The target is phosphoribosyl-AMP cyclohydrolase from Bacillota: MRAAVIDVQTLKFDEKGLIPAIVQDAETGKVLTLAYMNRQSLAISLEKGLTCFWSRSRQELWLKGKTSGNYQHIVELRADCDRDALLIRVRKEGPACHLGTDSCFDGAVFFVREER

The starting design is a 79-residue minibinder: SEEEEEEEEREELFKRGKEKLILLKKDGKEGREALEELKKEFPNYKDFIKVVITIVEEENLSEEEIDKMMETAFEIMNQ

The predicted pose of the binder on its target:
């Protein structure tokens, strides 16, 4: 039984029709970005096997890699325990961040615990 | 070539989906009922979702209408 994809009707989208998605590199375990999907972009993602997000700032669909070639191939899509967030493990082609970094979290650091 | 063959199959699937929807509307079937009939025609979930996505992209639907259609499609594909 292929349970995860079949069970998408149980996902909880917020009042704006969005669900947050954490994107993780399936090969390294690195967290690459936090993005949002609506039902349409999720359906596209499942059909193509590629991440397609909803851009909140541009109010439009965003198929990752369509322009840049930096596609993210979905290896696994999971929901958190409350079904209100996604974890998407991907094999990426190139940088995950539109700024050219491998991850969107490679930049600003606000706290690191010091080791003694 | 395989790429040309796959595109022809995709185009045929799309044409069948549109024709089915037109016939359903002509028979007075809309909303969930129309999607359930489409699911019978396209029982494979990837084909069904592809047809629904294509319909949504070609119709001039509001974001709210698209969301409700996709929510209903998700419910149906799991039946």
């Amino acid at each position: 039984m292929r349970a995860a994809v079949i069970d998408v009707q149980t996902l909880k989208f917020d009042e704006k029709g969005l669900i947050p998605a954490i994107v993780q590199d399936a090969e390294t375990g690195k967290v690459l970005t936090l993005a949002y999907m609506n039902r349409q972009s999720l359906a596209i993602s499942l059909e193509k096997g590629l991440t397609c997000f909803w851009s909140r700032s541009r109010q439009e669909l965003w198929l990752k890699g369509k322009t840049s070639g930096n596609y993210q191939h979905i290896v696994e899509l999971r929901a958190d325990c409350d079904r209100d967030a996604l974890l998407i493990r991907v094999r990426k082609e190139g940088p995950a961040c539109h700024l050219g970094t491998d991850s969107c979290f490679d930049g600003a650091v606000f706290f690191v615990r010091e080791e003694r | 070539s395989e790429e040309e063959e796959e595109e022809e199959e995709r185009e045929e699937l799309f044409k069948r989906g549109k024709e089915k929807l037109i016939l359903l509307k002509k028979d007075g079937k809309e909303g969930r009922e129309a999607l359930e009939e489409l699911k019978k025609e396209f029982p494979n979930y990837k084909d069904f979702i592809k047809v629904v996505i294509t319909i949504v992209e070609e119709e001039n639907l509001s974001e709210e209408e698209i969301d409700k259609m996709m929510e209903t499609a998700f419910e149906i594909m799991n039946q």

The site centres on a target helix, where Leu42, Ala43 and Ile44 offer nonpolar surface between Arg39 and Gln40 at one end and Glu47 at the other. The target's Val5 to Gln9 segment and Trp54 flank it, and the binder approaches mainly with its third and fourth helices. All structures and outcomes here are computed predictions, untested by experiment. Mutations always refer to the binder, and each variant is compared with the current lead, initially the starting design.

The first variant combines valine 56 to threonine with phenylalanine 74 to methionine, and predicted binding is much weaker. Val56 only grazes target Gln40, but Phe74, on the fourth helix, nestles among target Val8, Gln9, Arg39, Leu42 and Ala43. The variant has no reliable placement, perhaps because a flexible chain replaces that ring poorly.

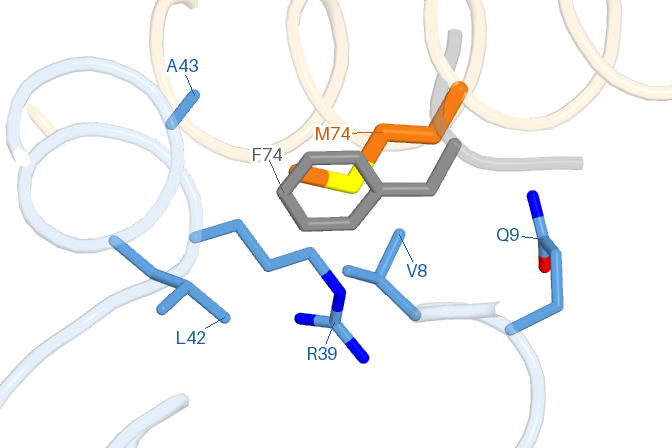
Phenylalanine 74 (gray) to methionine (orange) is shown among target Val8, Gln9, Arg39, Leu42 and Ala43 (blue). Throughout, dashed lines are the polar contacts of just the one model drawn; the discussion ignores those that don't recur across predictions.

Aspartate 67 to proline with asparagine 78 to tyrosine is predicted to be very harmful. Asp67 forms a salt bridge with target Arg39, and Asn78 a hydrogen bond with target Gln9. Proline removes the charge and may distort the fourth helix, though the new contacts are uncertain.

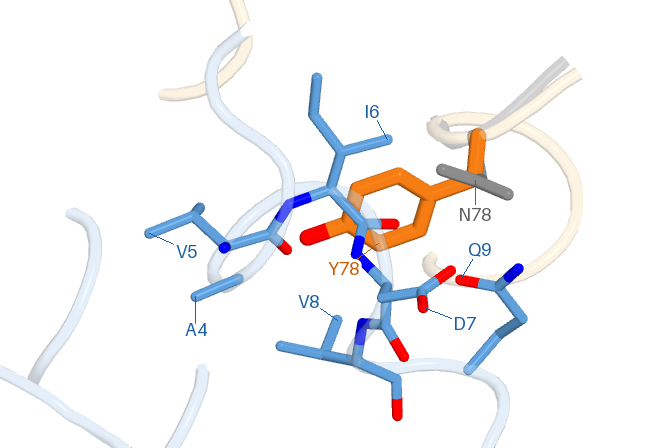
Asparagine 78 to tyrosine, superimposed on the lead's pose, appears beside target Ala4 to Gln9.

Changing methionine 70 to valine and glutamate 75 to leucine greatly weakens predicted binding. Met70 rests against target Arg39 and Gln40, while Glu75 merely brushes target Gln9. Short, branched valine may lack the reach, but no dependable complex confirms this.

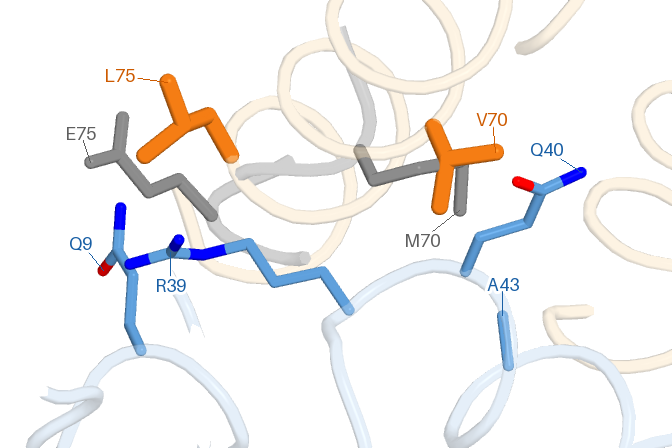
Methionine 70 to valine and glutamate 75 to leucine appear with target Gln9, Arg39 and Gln40.

With isoleucine 53 to arginine and glutamate 71 to aspartate, predicted binding is again far weaker. Ile53, on the third helix, covers target Ala43, Ile44 and Glu47, and Glu71 pairs with target Arg39. Burying a charge or shortening the acid could explain the loss of a clear binding mode.

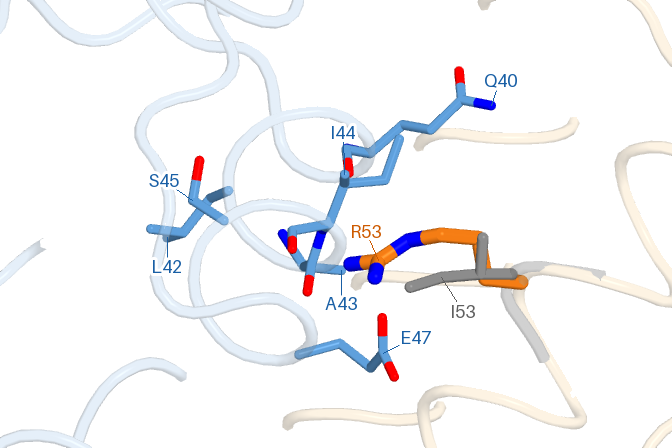
Isoleucine 53 to arginine, overlaid on the lead's pose, appears with target Ala43, Ile44 and Glu47.

Glutamate 71 to aspartate, now with phenylalanine 74 to glycine, is predicted to do severe harm. Glycine gives up the ring's packing between target Val8 and Leu42 and tends to loosen helices, which may be why the binder's position becomes uncertain.

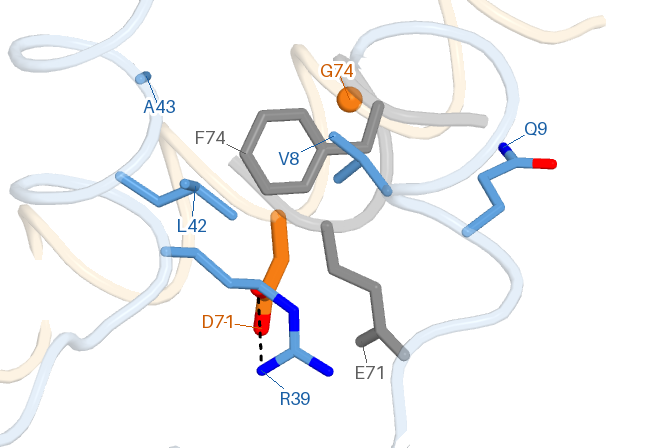
Phenylalanine 74 to glycine and glutamate 71 to aspartate appear with target Val8, Arg39 and Leu42.

A variant carrying glutamate 57 to tyrosine and aspartate 67 to glutamate has much weaker predicted binding. Glu57 lightly meets target Gln40 and Ile44, and position 67 keeps its charge. Tyrosine's bulk or the longer acid may fit badly, but the new geometry is unresolved.

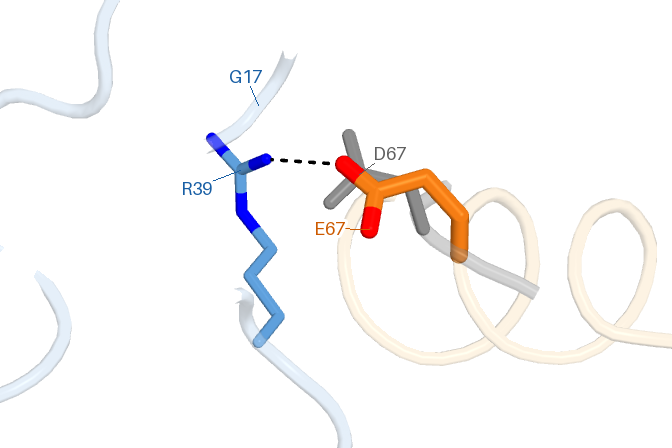
Aspartate 67 to glutamate is drawn with target Gly17 and Arg39.

Glutamate 63 to alanine plus aspartate 67 to glutamine is also predicted to be very harmful. Glu63 lies against target Trp54, and neutral glutamine cannot reproduce the salt bridge to target Arg39. Either loss might leave the binder without a convincing placement.

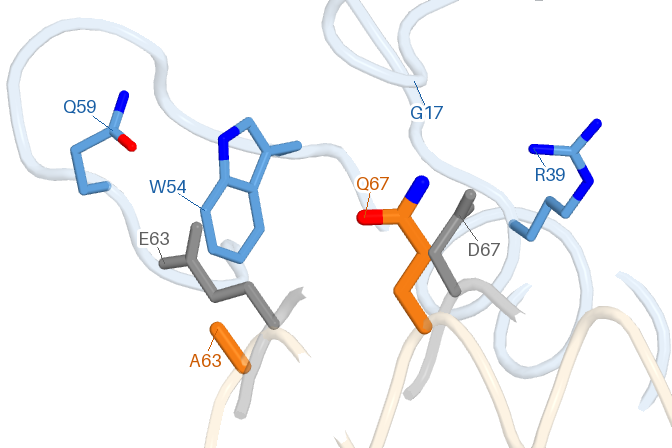
Aspartate 67 to glutamine and glutamate 63 to alanine appear with target Arg39 and Trp54.

Isoleucine 53 to leucine with glutamate 63 to methionine is predicted to be harmless, without displacing the current lead. Leu53 still covers target Ala43 and Ile44, and Met63 retains target Trp54, although Leu53 loses target Glu47 and binder Phe74 loses target Gln9. Preserving the nonpolar packing seems sufficient here.

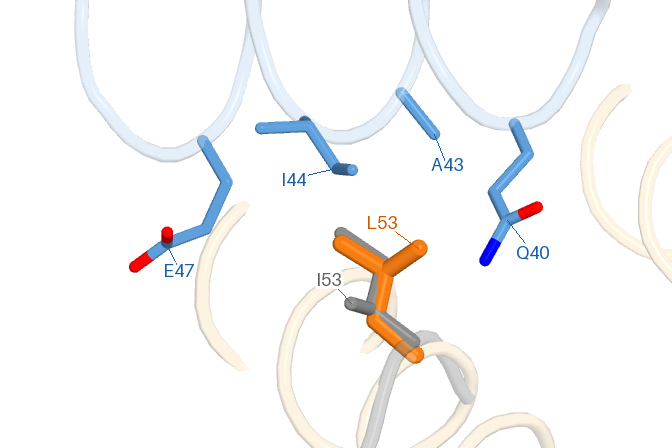
Isoleucine 53 to leucine is drawn with target Ala43, Ile44 and Glu47.

Together, isoleucine 22 to lysine, glutamate 71 to alanine and asparagine 78 to alanine make predicted binding far weaker. The alanines forfeit a salt bridge to target Arg39 and a hydrogen bond to target Gln9. Ile22 has no persistent target contact, so lysine might instead disturb the binder's fold. The ill-defined complex cannot separate these possibilities.

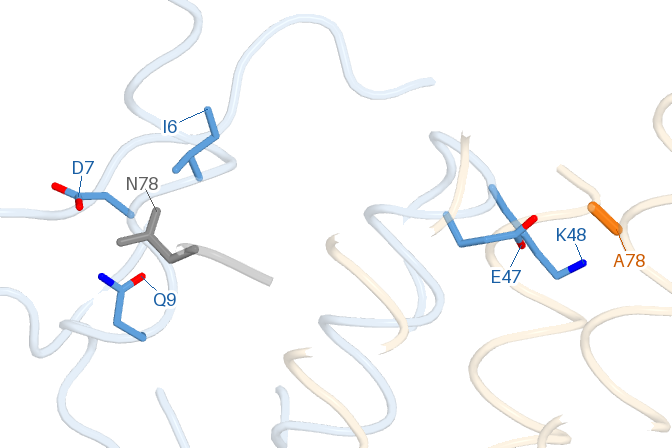
Asparagine 78 to alanine, placed on the lead's pose, appears with target Ile6 and Gln9.

Lysine 15 to glutamine, phenylalanine 74 to methionine and asparagine 78 to arginine are predicted to be highly harmful in combination. Lys15 lies outside the interface, so the uncertain docking more plausibly reflects altered packing around target Val8 and Gln9.

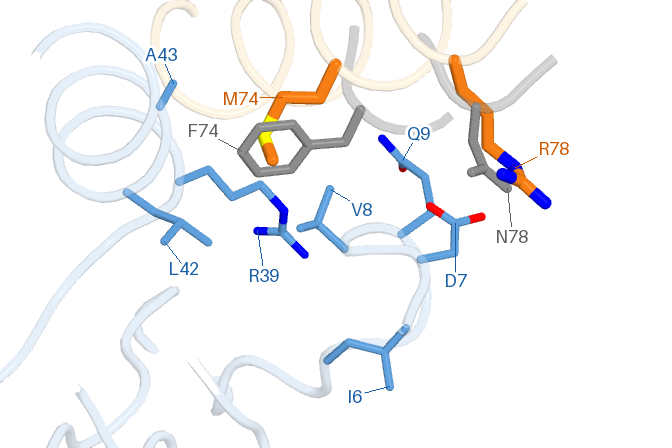
Phenylalanine 74 to methionine and asparagine 78 to arginine appear with target Val8, Gln9 and Leu42.

For arginine 10 to asparagine, lysine 50 to arginine and isoleucine 66 to threonine, predicted binding is weaker. Arg10 forms a salt bridge with target Glu47, which Lys50 also touches, and Ile66 leans on target Gln40. Losing charge or nonpolar surface may matter, though the replacements cannot be reliably positioned.

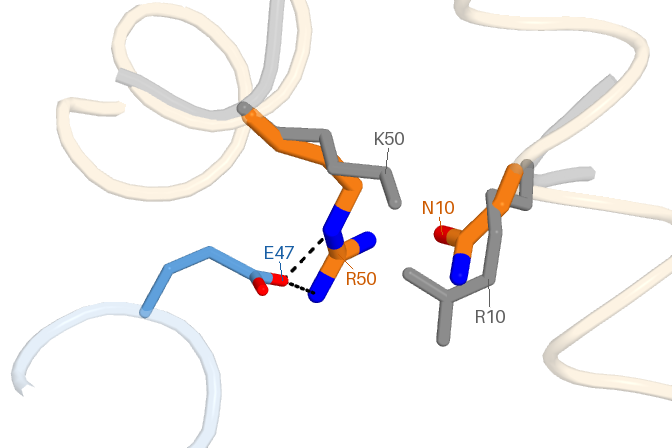
Lysine 50 to arginine and arginine 10 to asparagine are drawn with target Glu47.

The combination of glutamate 12 to arginine, isoleucine 55 to phenylalanine and methionine 70 to phenylalanine is predicted to be helpful, and becomes the current lead. Phe70 keeps methionine's contacts with target Arg39 and Gln40 and adds Ala43, whose small side chain plausibly leaves room for a ring. Positions 12 and 55 make no lasting target contact before or after, but may contribute indirectly.

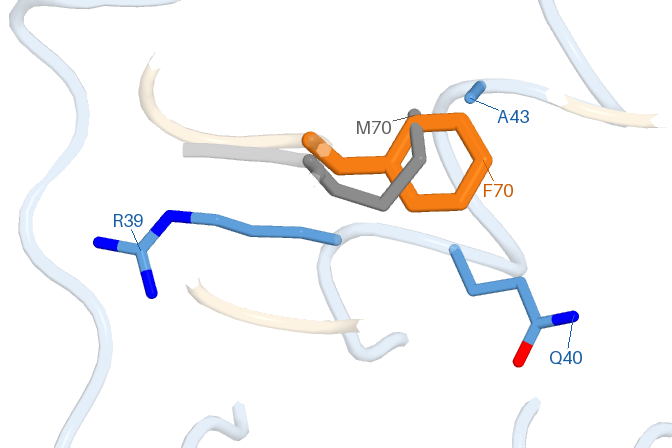
Methionine 70 to phenylalanine is drawn with target Arg39, Gln40 and Ala43.

Phenylalanine 70 to histidine, glutamate 71 to tyrosine and asparagine 78 to tyrosine sharply weaken predicted binding. In the lead, Asn78 hydrogen-bonds to target Gln9 and the backbone of target Ile6. Crowding there, a more polar ring at 70 or the missing acid beside target Arg39 could each account for the poorly defined complex.

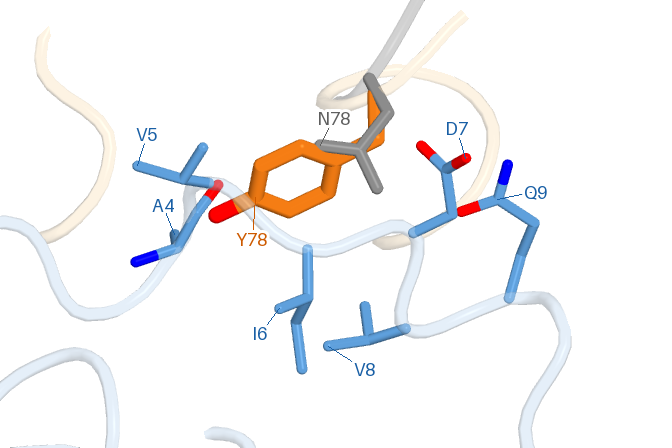
Asparagine 78 to tyrosine, overlaid on the lead's pose, appears with target Ala4 to Gln9.

Mutating tyrosine 45 to phenylalanine, lysine 50 to tyrosine and aspartate 67 to lysine is predicted to be very harmful. Tyr45 has no stable target contact in this lead, while Lys50 sits against target Glu47. No trustworthy arrangement emerges, possibly because Lys67 would repel target Arg39.

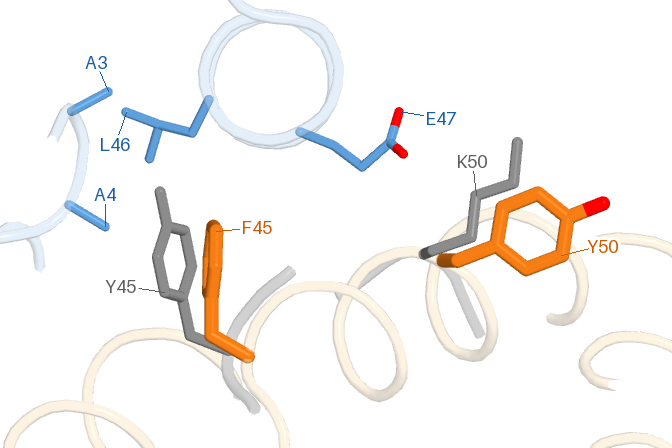
Tyrosine 45 to phenylalanine and lysine 50 to tyrosine, superimposed on the lead's pose, appear with target Leu46 and Glu47.

With isoleucine 49 to leucine and asparagine 78 to alanine, predicted binding is stronger, and both mutations join the current lead. Leu49 touches target Ala43 and Glu47 as isoleucine does, while Ala78 exchanges hydrogen bonds for simple packing against target Gln9. These contacts do not explain the gain, although both new residues favor helices. The earlier setback involving Ala78 may therefore stem from its companion mutations.

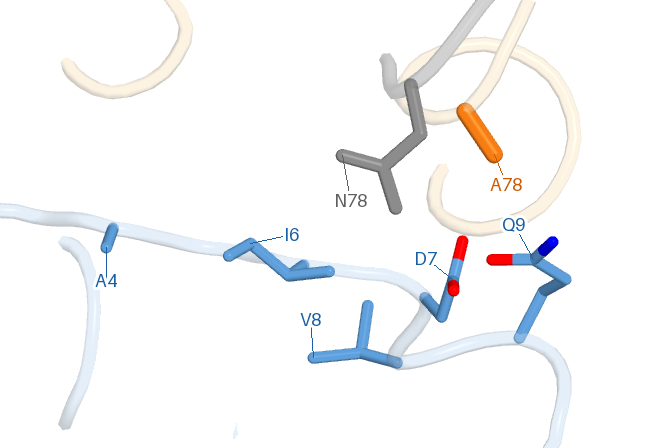
Asparagine 78 to alanine is drawn with target Ile6, Val8 and Gln9.

Leucine 49 to serine, phenylalanine 74 to glutamine and methionine 77 to alanine give far weaker predicted binding. Leu49 and Phe74 both cover target Ala43, and Met77 rests on target Val5. Stripping away so much nonpolar surface probably explains why the binder finds no clear position.

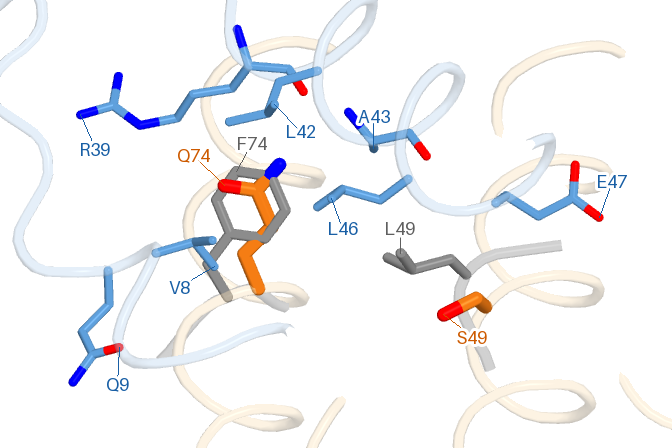
Phenylalanine 74 to glutamine and leucine 49 to serine, placed on the lead's pose, appear with target Val8, Ala43 and Glu47.

Glutamate 8 to arginine with glutamate 63 to methionine leaves predicted binding about the same, and neither is kept. Position 8 stays outside the interface. Met63 packs against target Trp54, which glutamate only skims in this lead, yet the fuller contact brings no evident benefit.

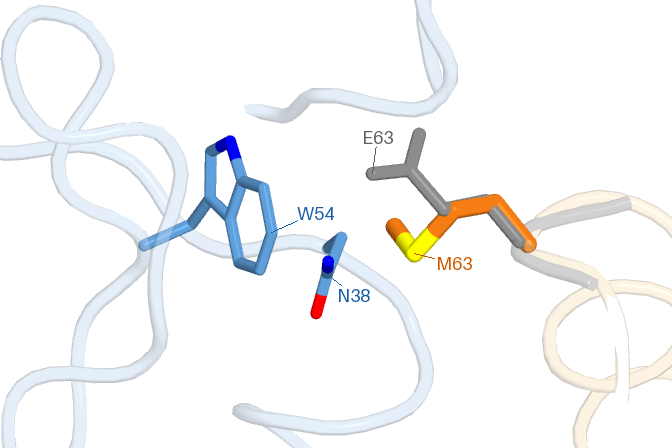
Glutamate 63 to methionine is drawn with target Asn38 and Trp54.

Tyrosine 45 to glutamine, glutamate 63 to alanine and phenylalanine 70 to arginine are together predicted to be very harmful. In this lead, Tyr45 lies against target Val5 and Leu46. The variant, whose placement is unreliable, loses both aromatic rings and would bring a positive charge near target Arg39.

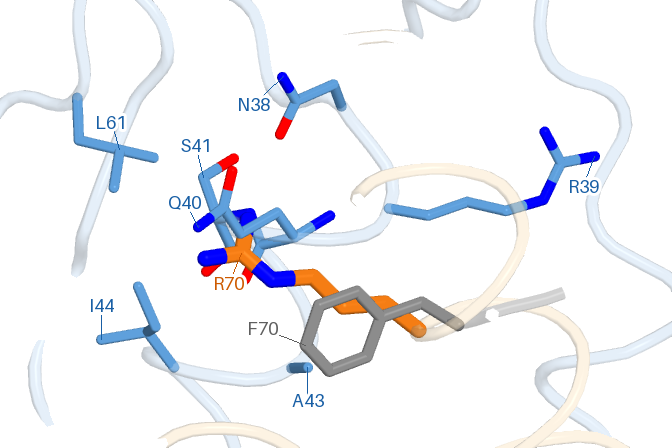
Phenylalanine 70 to arginine, overlaid on the lead's pose, appears with target Arg39, Gln40 and Ala43.

The best design overall carries glutamate 12 to arginine, isoleucine 49 to leucine, isoleucine 55 to phenylalanine, methionine 70 to phenylalanine and asparagine 78 to alanine. Its interface is confidently modelled, and its predicted binding is far stronger than the starting design's.

Its sequence is: SEEEEEEEERERLFKRGKEKLILLKKDGKEGREALEELKKEFPNYKDFLKVVITFVEEENLSEEEIDKMFETAFEIMAQ

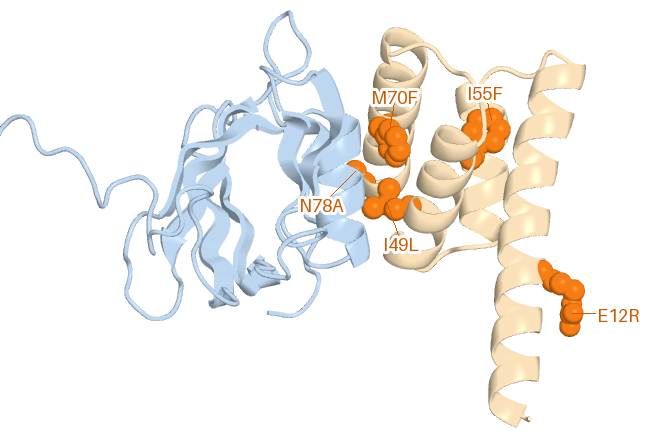
The final complex shows the target in pale blue, the binder in pale orange and the mutated side chains as orange spheres.

The predictions favor a binder that surrounds target Ala43 with nonpolar side chains: leucine at 49, isoleucine or leucine at 53, and phenylalanine at 70 and 74. They also favor keeping binder Asp67 and Glu71 against target Arg39, Lys50 beside target Glu47, and Ile66 on target Gln40. At the edge, binder Tyr45 and Met77 cover target Val5, a small Ala78 suffices beside target Gln9, and position 63 accepts glutamate or methionine. Because mutations are always combined, these individual preferences remain inferences. The changes to avoid appear to be smaller or polar residues in the nonpolar patch, methionine at 74, bulky residues at 78, and any loss, reversal or resizing of the acids facing target Arg39.